The target was a protein from Actinomycetes that contains a pyridoxamine 5'-phosphate oxidase N-terminal domain. Its binding site spanned a patch of β-strands, neighbouring helices and connecting loops. All structures and binding effects described here were computed, not measured.

Target sequence: MRFGASLLRVRRRLYGMGSQVFDDKLLAVISGNSIGVLATIKRDGRPQLSNVQYHFDPRDLAVRVSITEPGVKTRNLRRDPRASILVDVDDGWSYAVAEGTAELTPPAAAPDDDTVEALIVLYRNIVGEHLDWDEYRQAMVTDRRVLLTLPILHVYGLPPGIR

The starting parent sequence, a 90-residue minibinder: SLTVALLPVLAYWYFTDNDPDGDPDDSPERLRRLYDRAVEILKRLLKKNGGDGMSDEEIEEEAKREASEVFEIFLKHRGFPPKAYKELFR

Co-folded model of the target and the binder:
């Protein structure tokens, strides 16, 4: 275990989760998968749910997703940045939820801007090398893509093999 | 192979284009956009690697053929019946 209990204890204290640690088994559910359900808050307060592909960054303890500026997820998050992501495993017998306050980049506006560079890093982490990076850069600008970063403030659920 | 390399690309775009205000997951318009991305990626790749003796028409035909093969595999895993997507390859 490279980043052991010391880092998790610090994050527990910083986020005010009482005696509850970031459970290593719950983080493993998030880090071991790439598809989850993102929940955002609509204007009327109702949750909006959608499947997303994400990458979990263990150094930042953050989940990252590519979204589009005109998309509903993005409009919701720019108004109210509270978000959760649910990761389900074992046909619903186990799951993890990460909660946090979303951070959004400006939309991609040029093929070499900072948003596109960050989206390339995300793509490499999820997929690997793109077949044509010039095409990818242009697609990010055309779609007005935004990088969503969700630093984890709270995690809960029922991990595999709980006793 | 290009077919194997394209499958994760299709999965990526399938999930990152998902927006509840937009088309449902199985809408013909969403599937068309995904297919068109695959064709455009393959056309650019063929032009870069296979420009020797291929016309623009031959490049497009080959890109559509390869995209159709990969797209069928991808959609089969998603449970789409052939009727739902065969018109996309026309």
């Amino acid at each position: 275990m490279r980043f052991g209990a010391s880092l998790l204890r610090v994050r527990r204290r910083l986020y005010g989760m009482g005696s509850q640690v970031f459970d290593d088994k719950l983080l493993a559910v998030i880090s071991g998968n790439s598809i989850g359900v993102l929940a955002t808050i609509k204007r009327d307060g109702r949750p909006q749910l959608s499947n997303v592909q994400y990458h979990f960054d263990p150094r930042d303890l953050a989940v990252r997703v590519s979204i589009t500026e005109p998309g509903v997820k993005t409009r919701n998050l720019r108004r109210d940045p509270r978000a959760s992501i649910l990761v389900d495993v074992d046909d619903g017998w186990s799951y993890a939820v990460a909660e946090g306050t979303a951070e959004l980049t400006p939309p991609a506006a040029a093929p070499d801007d900072d948003t596109v560079e960050a989206l390339i890093v995300l793509y490499r982490n999820i997929v690997g090398e793109h077949l044509d990076w010039d095409e990818y850069r242009q697609a990010m600008v055309t779609d007005r893509r935004v990088l969503l970063t969700l630093p984890i403030l709270h995690v809960y659920g029922l991990p595999p093999g709980i006793r | 192979s290009l077919t194997v390399a394209l499958l994760p690309v299709l999965a990526y775009w399938y999930f990152t284009d998902n927006d509840p205000d937009g088309d449902p997951d199985d809408s013909p318009e969403r599937l068309r956009r995904l297919y068109d991305r695959a064709v455009e990626i393959l056309k650019r790749l063929l032009k870069k690697n296979g420009g020797d003796g291929m016309s623009d028409e031959e490049i497009e035909e080959e890109a559509k053929r390869e995209a159709s093969e990969v797209f069928e595999i991808f959609l089969k895993h998603r449970g789409f019946p052939p009727k739902a997507y065969k018109e996309l390859f026309r």

The binder met the site with its first two helices and the loop between them. Each mutant was compared with the parent sequence, the best design up to that point.

## Tyr12 to Arg and Trp13 to Gln

Against the parent sequence, Tyr12 to Arg with Trp13 to Gln was predicted to make a poorer binder. In the first helix, Tyr12 had packed against target Tyr123, Ile126 and Val127 and hydrogen-bonded to Tyr136, while Trp13 lay on target Tyr136, Ala139 and Met140. The mutant could not be placed reliably. Polar chains probably suited this hydrophobic surface poorly, though neither mutation was tested alone.

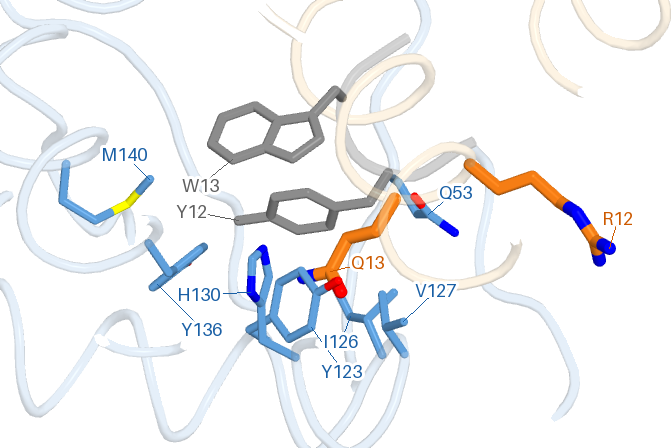
Tyr12 to Arg and Trp13 to Gln overlaid on the parent's pose near target Tyr123, Val127 and Tyr136, with old side chains gray, new ones orange and target residues blue. Each close-up shows one of several predicted models, with close polar atoms joined by dashes; the discussion ignores those that don't recur across predictions.

## Thr16 to Trp

The Thr16 to Trp mutant underperformed the parent sequence in predicted binding. Thr16, in the first helix, had touched target Ser66 and hydrogen-bonded to target Arg145. No dependable pose emerged, and the bulky indole may simply have lacked room.

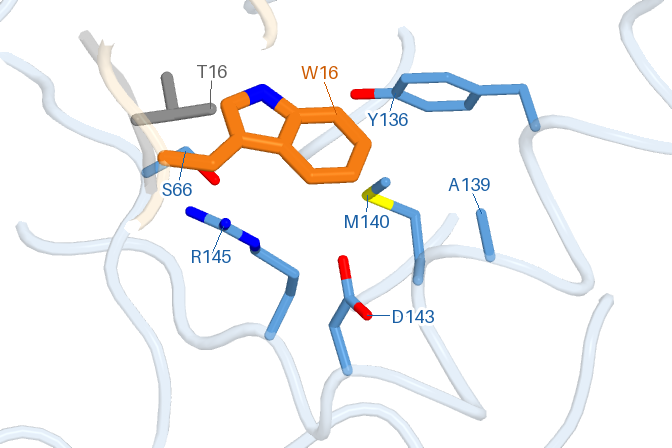
Thr16 to Trp beside target Ser66, Met140 and Arg145.

## Arg37 to Gln and Arg44 to Val

Modelled with the target, the mutant combining Arg37 to Gln and Arg44 to Val seemed a weaker binder. These arginines of the second helix had formed salt bridges with target Asp143 and Asp132, respectively. The new pose was uncertain, but removing positive charge opposite acidic residues was a plausible cause.

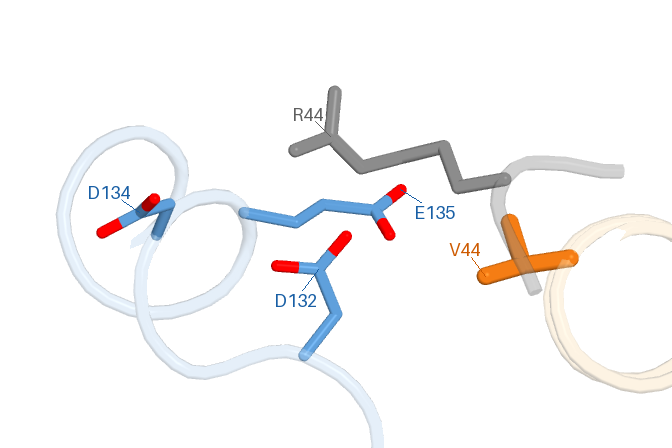
Arg44 to Val near target Asp132, Asp134 and Glu135.

## Ile41 to Lys

With Ile41 changed to Lys, predicted engagement with the target faded. Ile41 had packed from the second helix against target Leu131. The mutant's placement was unreliable, and a charged chain was presumably a poor partner for leucine, even with acidic residues nearby.

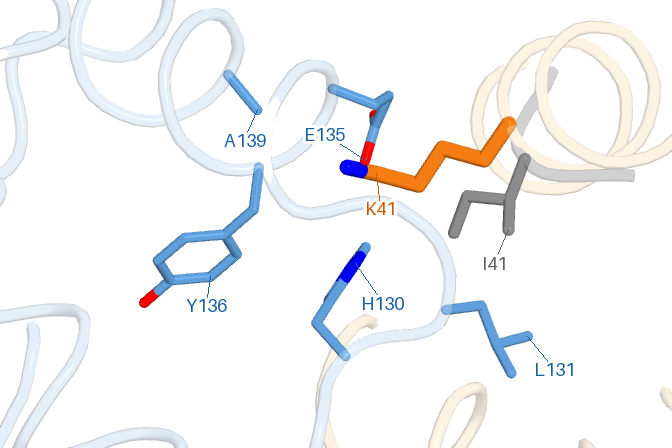
Ile41 to Lys overlaid on the parent's pose near target Leu131 and Glu135.

## Ala5 to Leu

Changing Ala5 to Leu left the computed affinity about the same. Ala5, early in the first helix, had only grazed target Leu131. Leucine found no lasting contact, and binder Arg44 stopped packing against target Asp132. The added bulk apparently offered nothing, and Ala5 was retained.

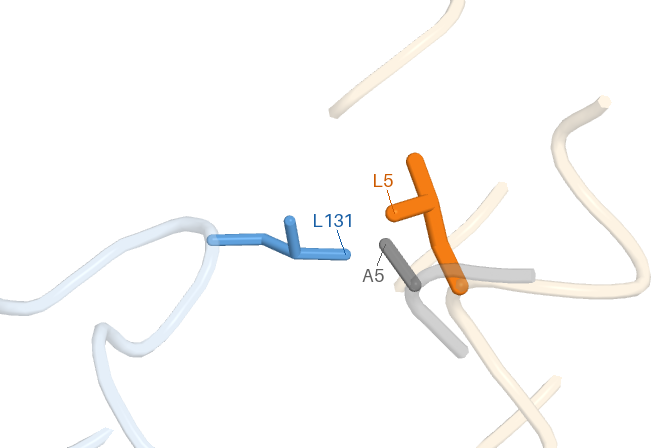
Ala5 to Leu near target Leu131.

## Val9 to Thr

For Val9 to Thr, the prediction was that binding held steady. Valine had brushed target Tyr123 and Val127 from the first helix, whereas threonine hydrogen-bonded to Tyr123. Binder Ala5 also gained packing on target Leu131, and binder Asp19 a hydrogen bond to target Gln48. These additions brought no clear advantage, so the mutation was not kept.

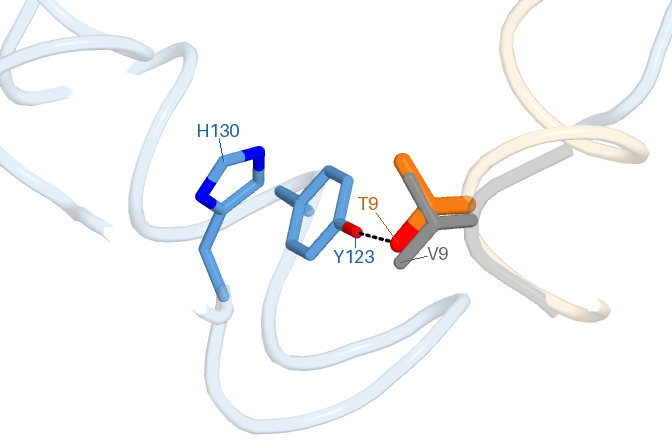
Val9 to Thr near target Tyr123 and His130.

## Thr16 to Ser

Relative to the parent sequence, Thr16 to Ser was predicted to give a better binder. Serine gave up the packing on target Ser66 but preserved the hydrogen bonding to target Arg145. In the adjoining loop, binder Asp19 gained hydrogen bonds to target Gln48 and the backbone of Lys73, plus a salt bridge with Lys73. Losing a methyl group may have let the loop settle, consistent with the poor result for tryptophan. This mutant became the parent sequence.

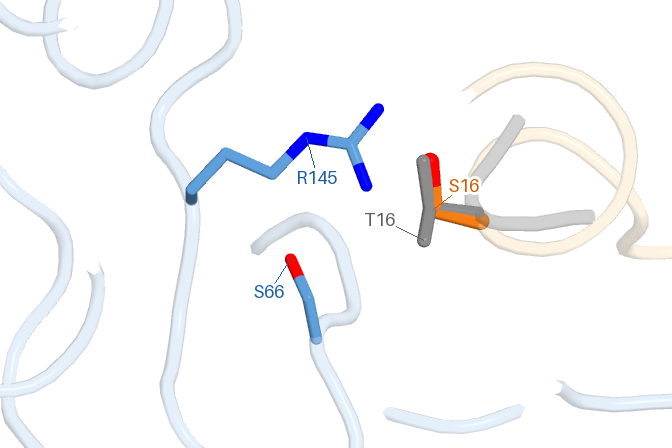
Thr16 to Ser beside target Ser66 and Arg145.

## Lys48 to Glu

Predicted binding of the Lys48 to Glu mutant fell short of the parent's. Lys48, in the second helix, had made only glancing contact with target Leu131 and Asp132. Glutamate made no stable contact, although binder Asp21 gained a salt bridge with target Lys42. The contacts did not explain the decline, but longer-range repulsion from this acidic region was possible.

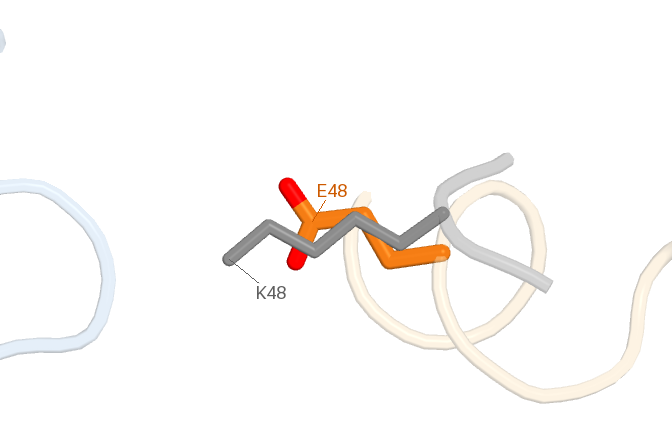
Lys48 to Glu, with the parent overlaid on the new pose and no target residue close enough to draw.

## Phe15 to Asn

In the modelled complex, the Phe15 to Asn mutant appeared a far weaker binder. Phe15 had reached from the first helix onto the target's strands at Ile35, Asn51, Val52 and Gln53. No trustworthy pose remained, probably because a small amide could not cover the same surface.

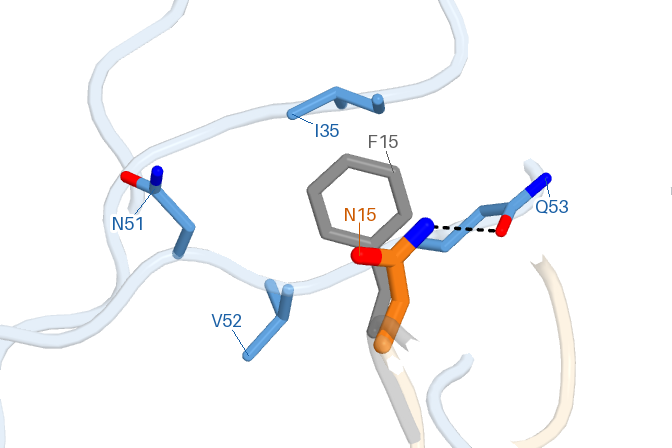
Phe15 to Asn against target Ile35, Asn51, Val52 and Gln53.

## Ala11 to Lys and Phe15 to Tyr

Ala11 to Lys together with Phe15 to Tyr likely weakened engagement with the target. Ala11, in the first helix, had scarcely reached target Gln53, beside the surface covered by Phe15. The mutant's position was unresolved. Tyrosine kept the ring, so its hydroxyl, the long lysine, or both may have fitted badly.

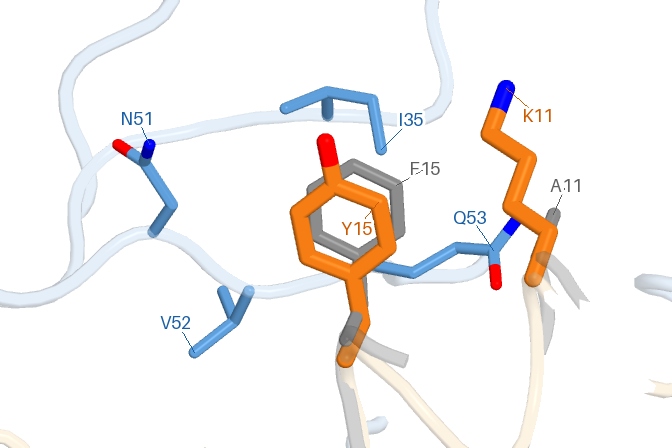
Ala11 to Lys and Phe15 to Tyr near target Ile35, Asn51 and Gln53.

## Asp19 to Met

Replacing Asp19 with Met sharply decreased the predicted affinity. This loop aspartate had nestled against target Gly71, Val72 and Lys73, hydrogen-bonding to Gln48 and the backbone of Val72 and Lys73, and pairing with the charge of Lys73. Methionine could offer no comparable polar interactions, which probably explained why no reliable pose was found.

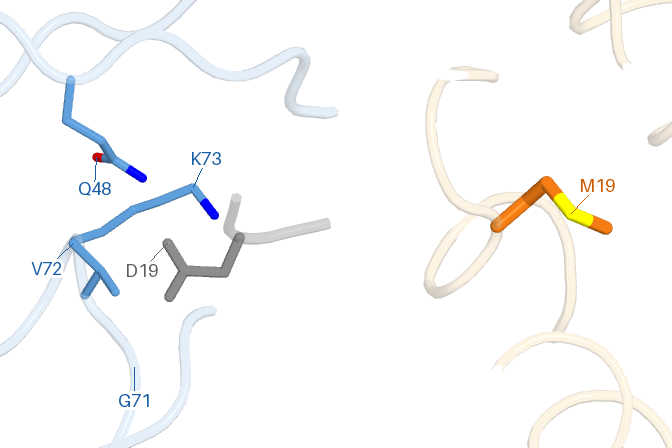
Asp19 to Met overlaid on the parent's pose near target Gln48, Val72 and Lys73.

## Trp13 to Tyr and Asp17 to Lys

When Trp13 to Tyr was paired with Asp17 to Lys, computed binding worsened greatly. Trp13 had rested on target Tyr136, Met140 and Arg145, and Asp17, a helical turn later, had formed a salt bridge with Arg145. The mutant had no well-defined pose. A smaller ring and a positive charge facing arginine could each have contributed.

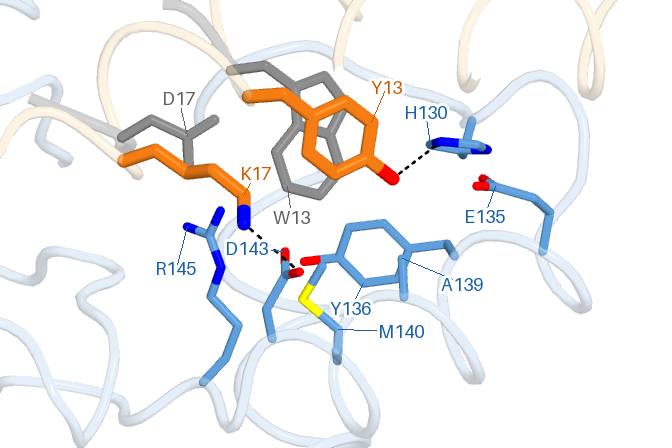
Trp13 to Tyr and Asp17 to Lys near target Tyr136, Met140, Asp143 and Arg145.

## Asp17 to Glu

Compared with the parent sequence, Asp17 to Glu was expected to yield a poorer binder. Aspartate had paired with target Arg145 while lying near the like charge of target Asp143. Glutamate preserved the charge, yet its pose was uncertain. Its extra methylene may have misplaced the carboxylate, suggesting that length mattered as well as charge.

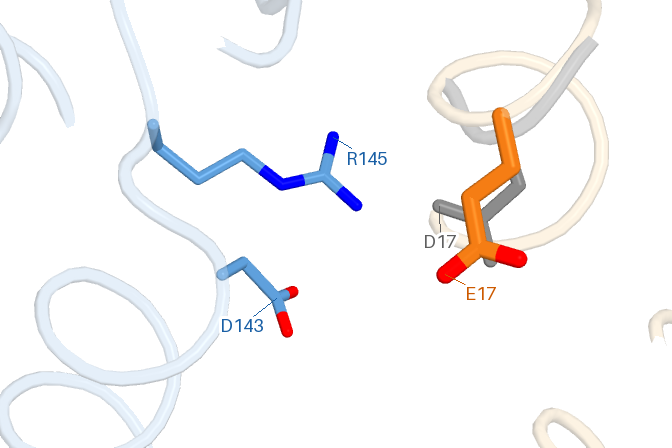
Asp17 to Glu near target Asp143 and Arg145.

## Leu45 to Glu

The Leu45 to Glu mutant trailed the parent sequence in predicted binding. Leu45, in the second helix, had packed against target Leu131, and the mutant could not be positioned with confidence. As at position 41, a charge probably spoiled a hydrophobic contact.

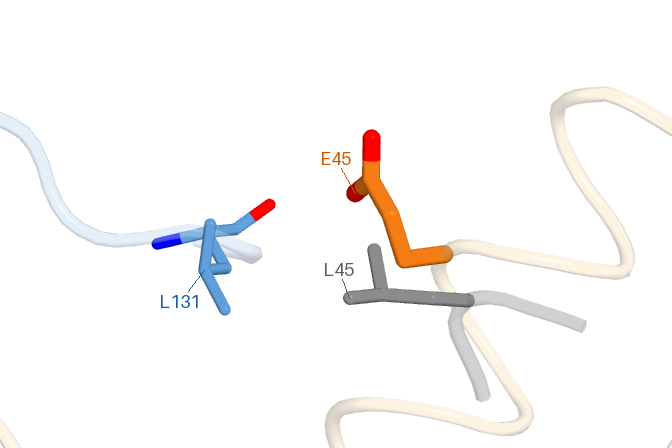
Leu45 to Glu beside target Leu131.

## Val9 to Phe and Tyr12 to Phe

Modelled in the complex, the mutant carrying Val9 to Phe and Tyr12 to Phe seemed a far stronger binder. Where valine had only skimmed target Tyr123 and Val127, Phe9 packed against target His130. Phe12 kept its packing on target Tyr123, Ile126 and Val127 but lost the hydrogen bond to Tyr136. Binder Ile41 also gained contact with target Glu135. Fuller nonpolar packing may have driven the gain, although the mutations' contributions could not be separated. Both entered the parent sequence.

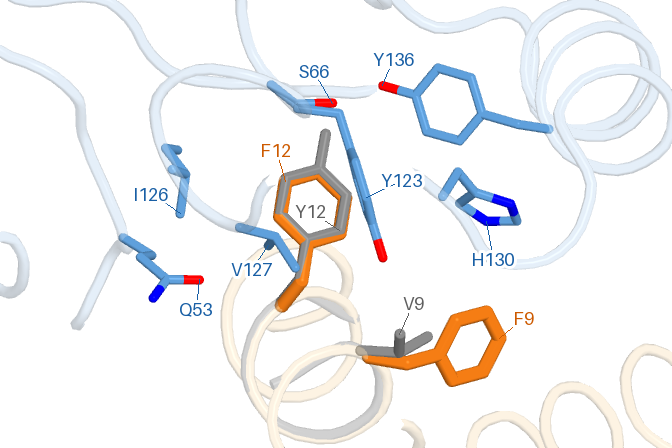
Val9 to Phe and Tyr12 to Phe near target Tyr123, Ile126, Val127 and His130.

## Glu40 to Thr

With Glu40 changed to Thr, predicted engagement with the target strengthened. Old and new side chains alike made only marginal contact from the second helix with target Glu135, and binder Asp19 lost its hydrogen bond to target Gln48. The contacts did not account for the gain, though removing a negative charge near Glu135 may have eased repulsion. The mutation was kept.

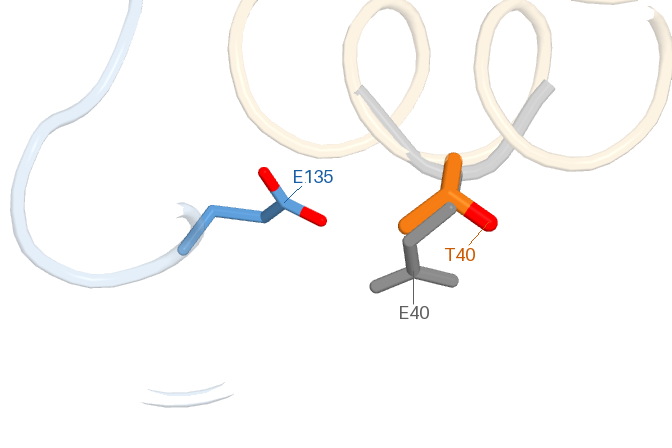
Glu40 to Thr near target Glu135.

## What the target favored

The best design combined Val9 to Phe, Tyr12 to Phe, Thr16 to Ser and Glu40 to Thr. It was predicted to bind far better than the starting design, with a confidently modelled interface.

Final sequence: SLTVALLPFLAFWYFSDNDPDGDPDDSPERLRRLYDRAVTILKRLLKKNGGDGMSDEEIEEEAKREASEVFEIFLKHRGFPPKAYKELFR

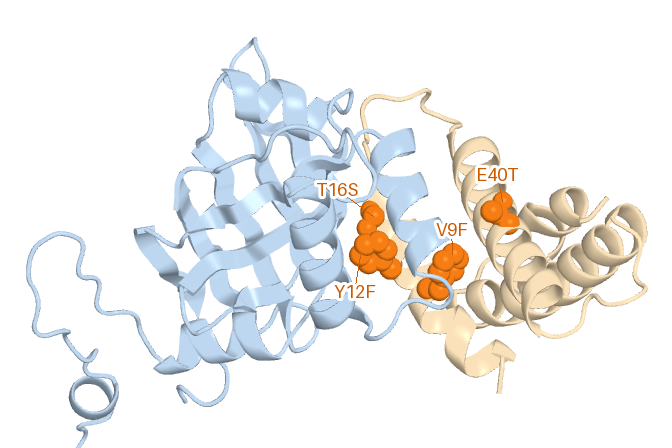
The final complex, with the target pale blue, the binder pale orange and side chains that differ from the start as orange spheres.

The predictions favored an aromatic face on the binder's first helix: Phe9 against target His130, Phe12 against target Tyr123, Ile126 and Val127, Trp13 against target Tyr136 and Met140, and Phe15 on the strands. Only position 15 was shown by a single mutation to need more than a small polar group; support for the other rings came from paired mutations. At the polar part of the site, the models preferred a small serine at position 16, aspartate at 17 for target Arg145, and aspartate at 19 for target Lys73.

On the second helix, they favored hydrophobic Ile41 and Leu45 against target Leu131, with Arg37 and Arg44, tested only together, facing target Asp143 and Asp132. They disfavored bulk at position 16, a longer acid at 17, loss of the carboxylate at 19, charges at 41 or 45, and glutamate at 40 or 48 near the target's acidic residues.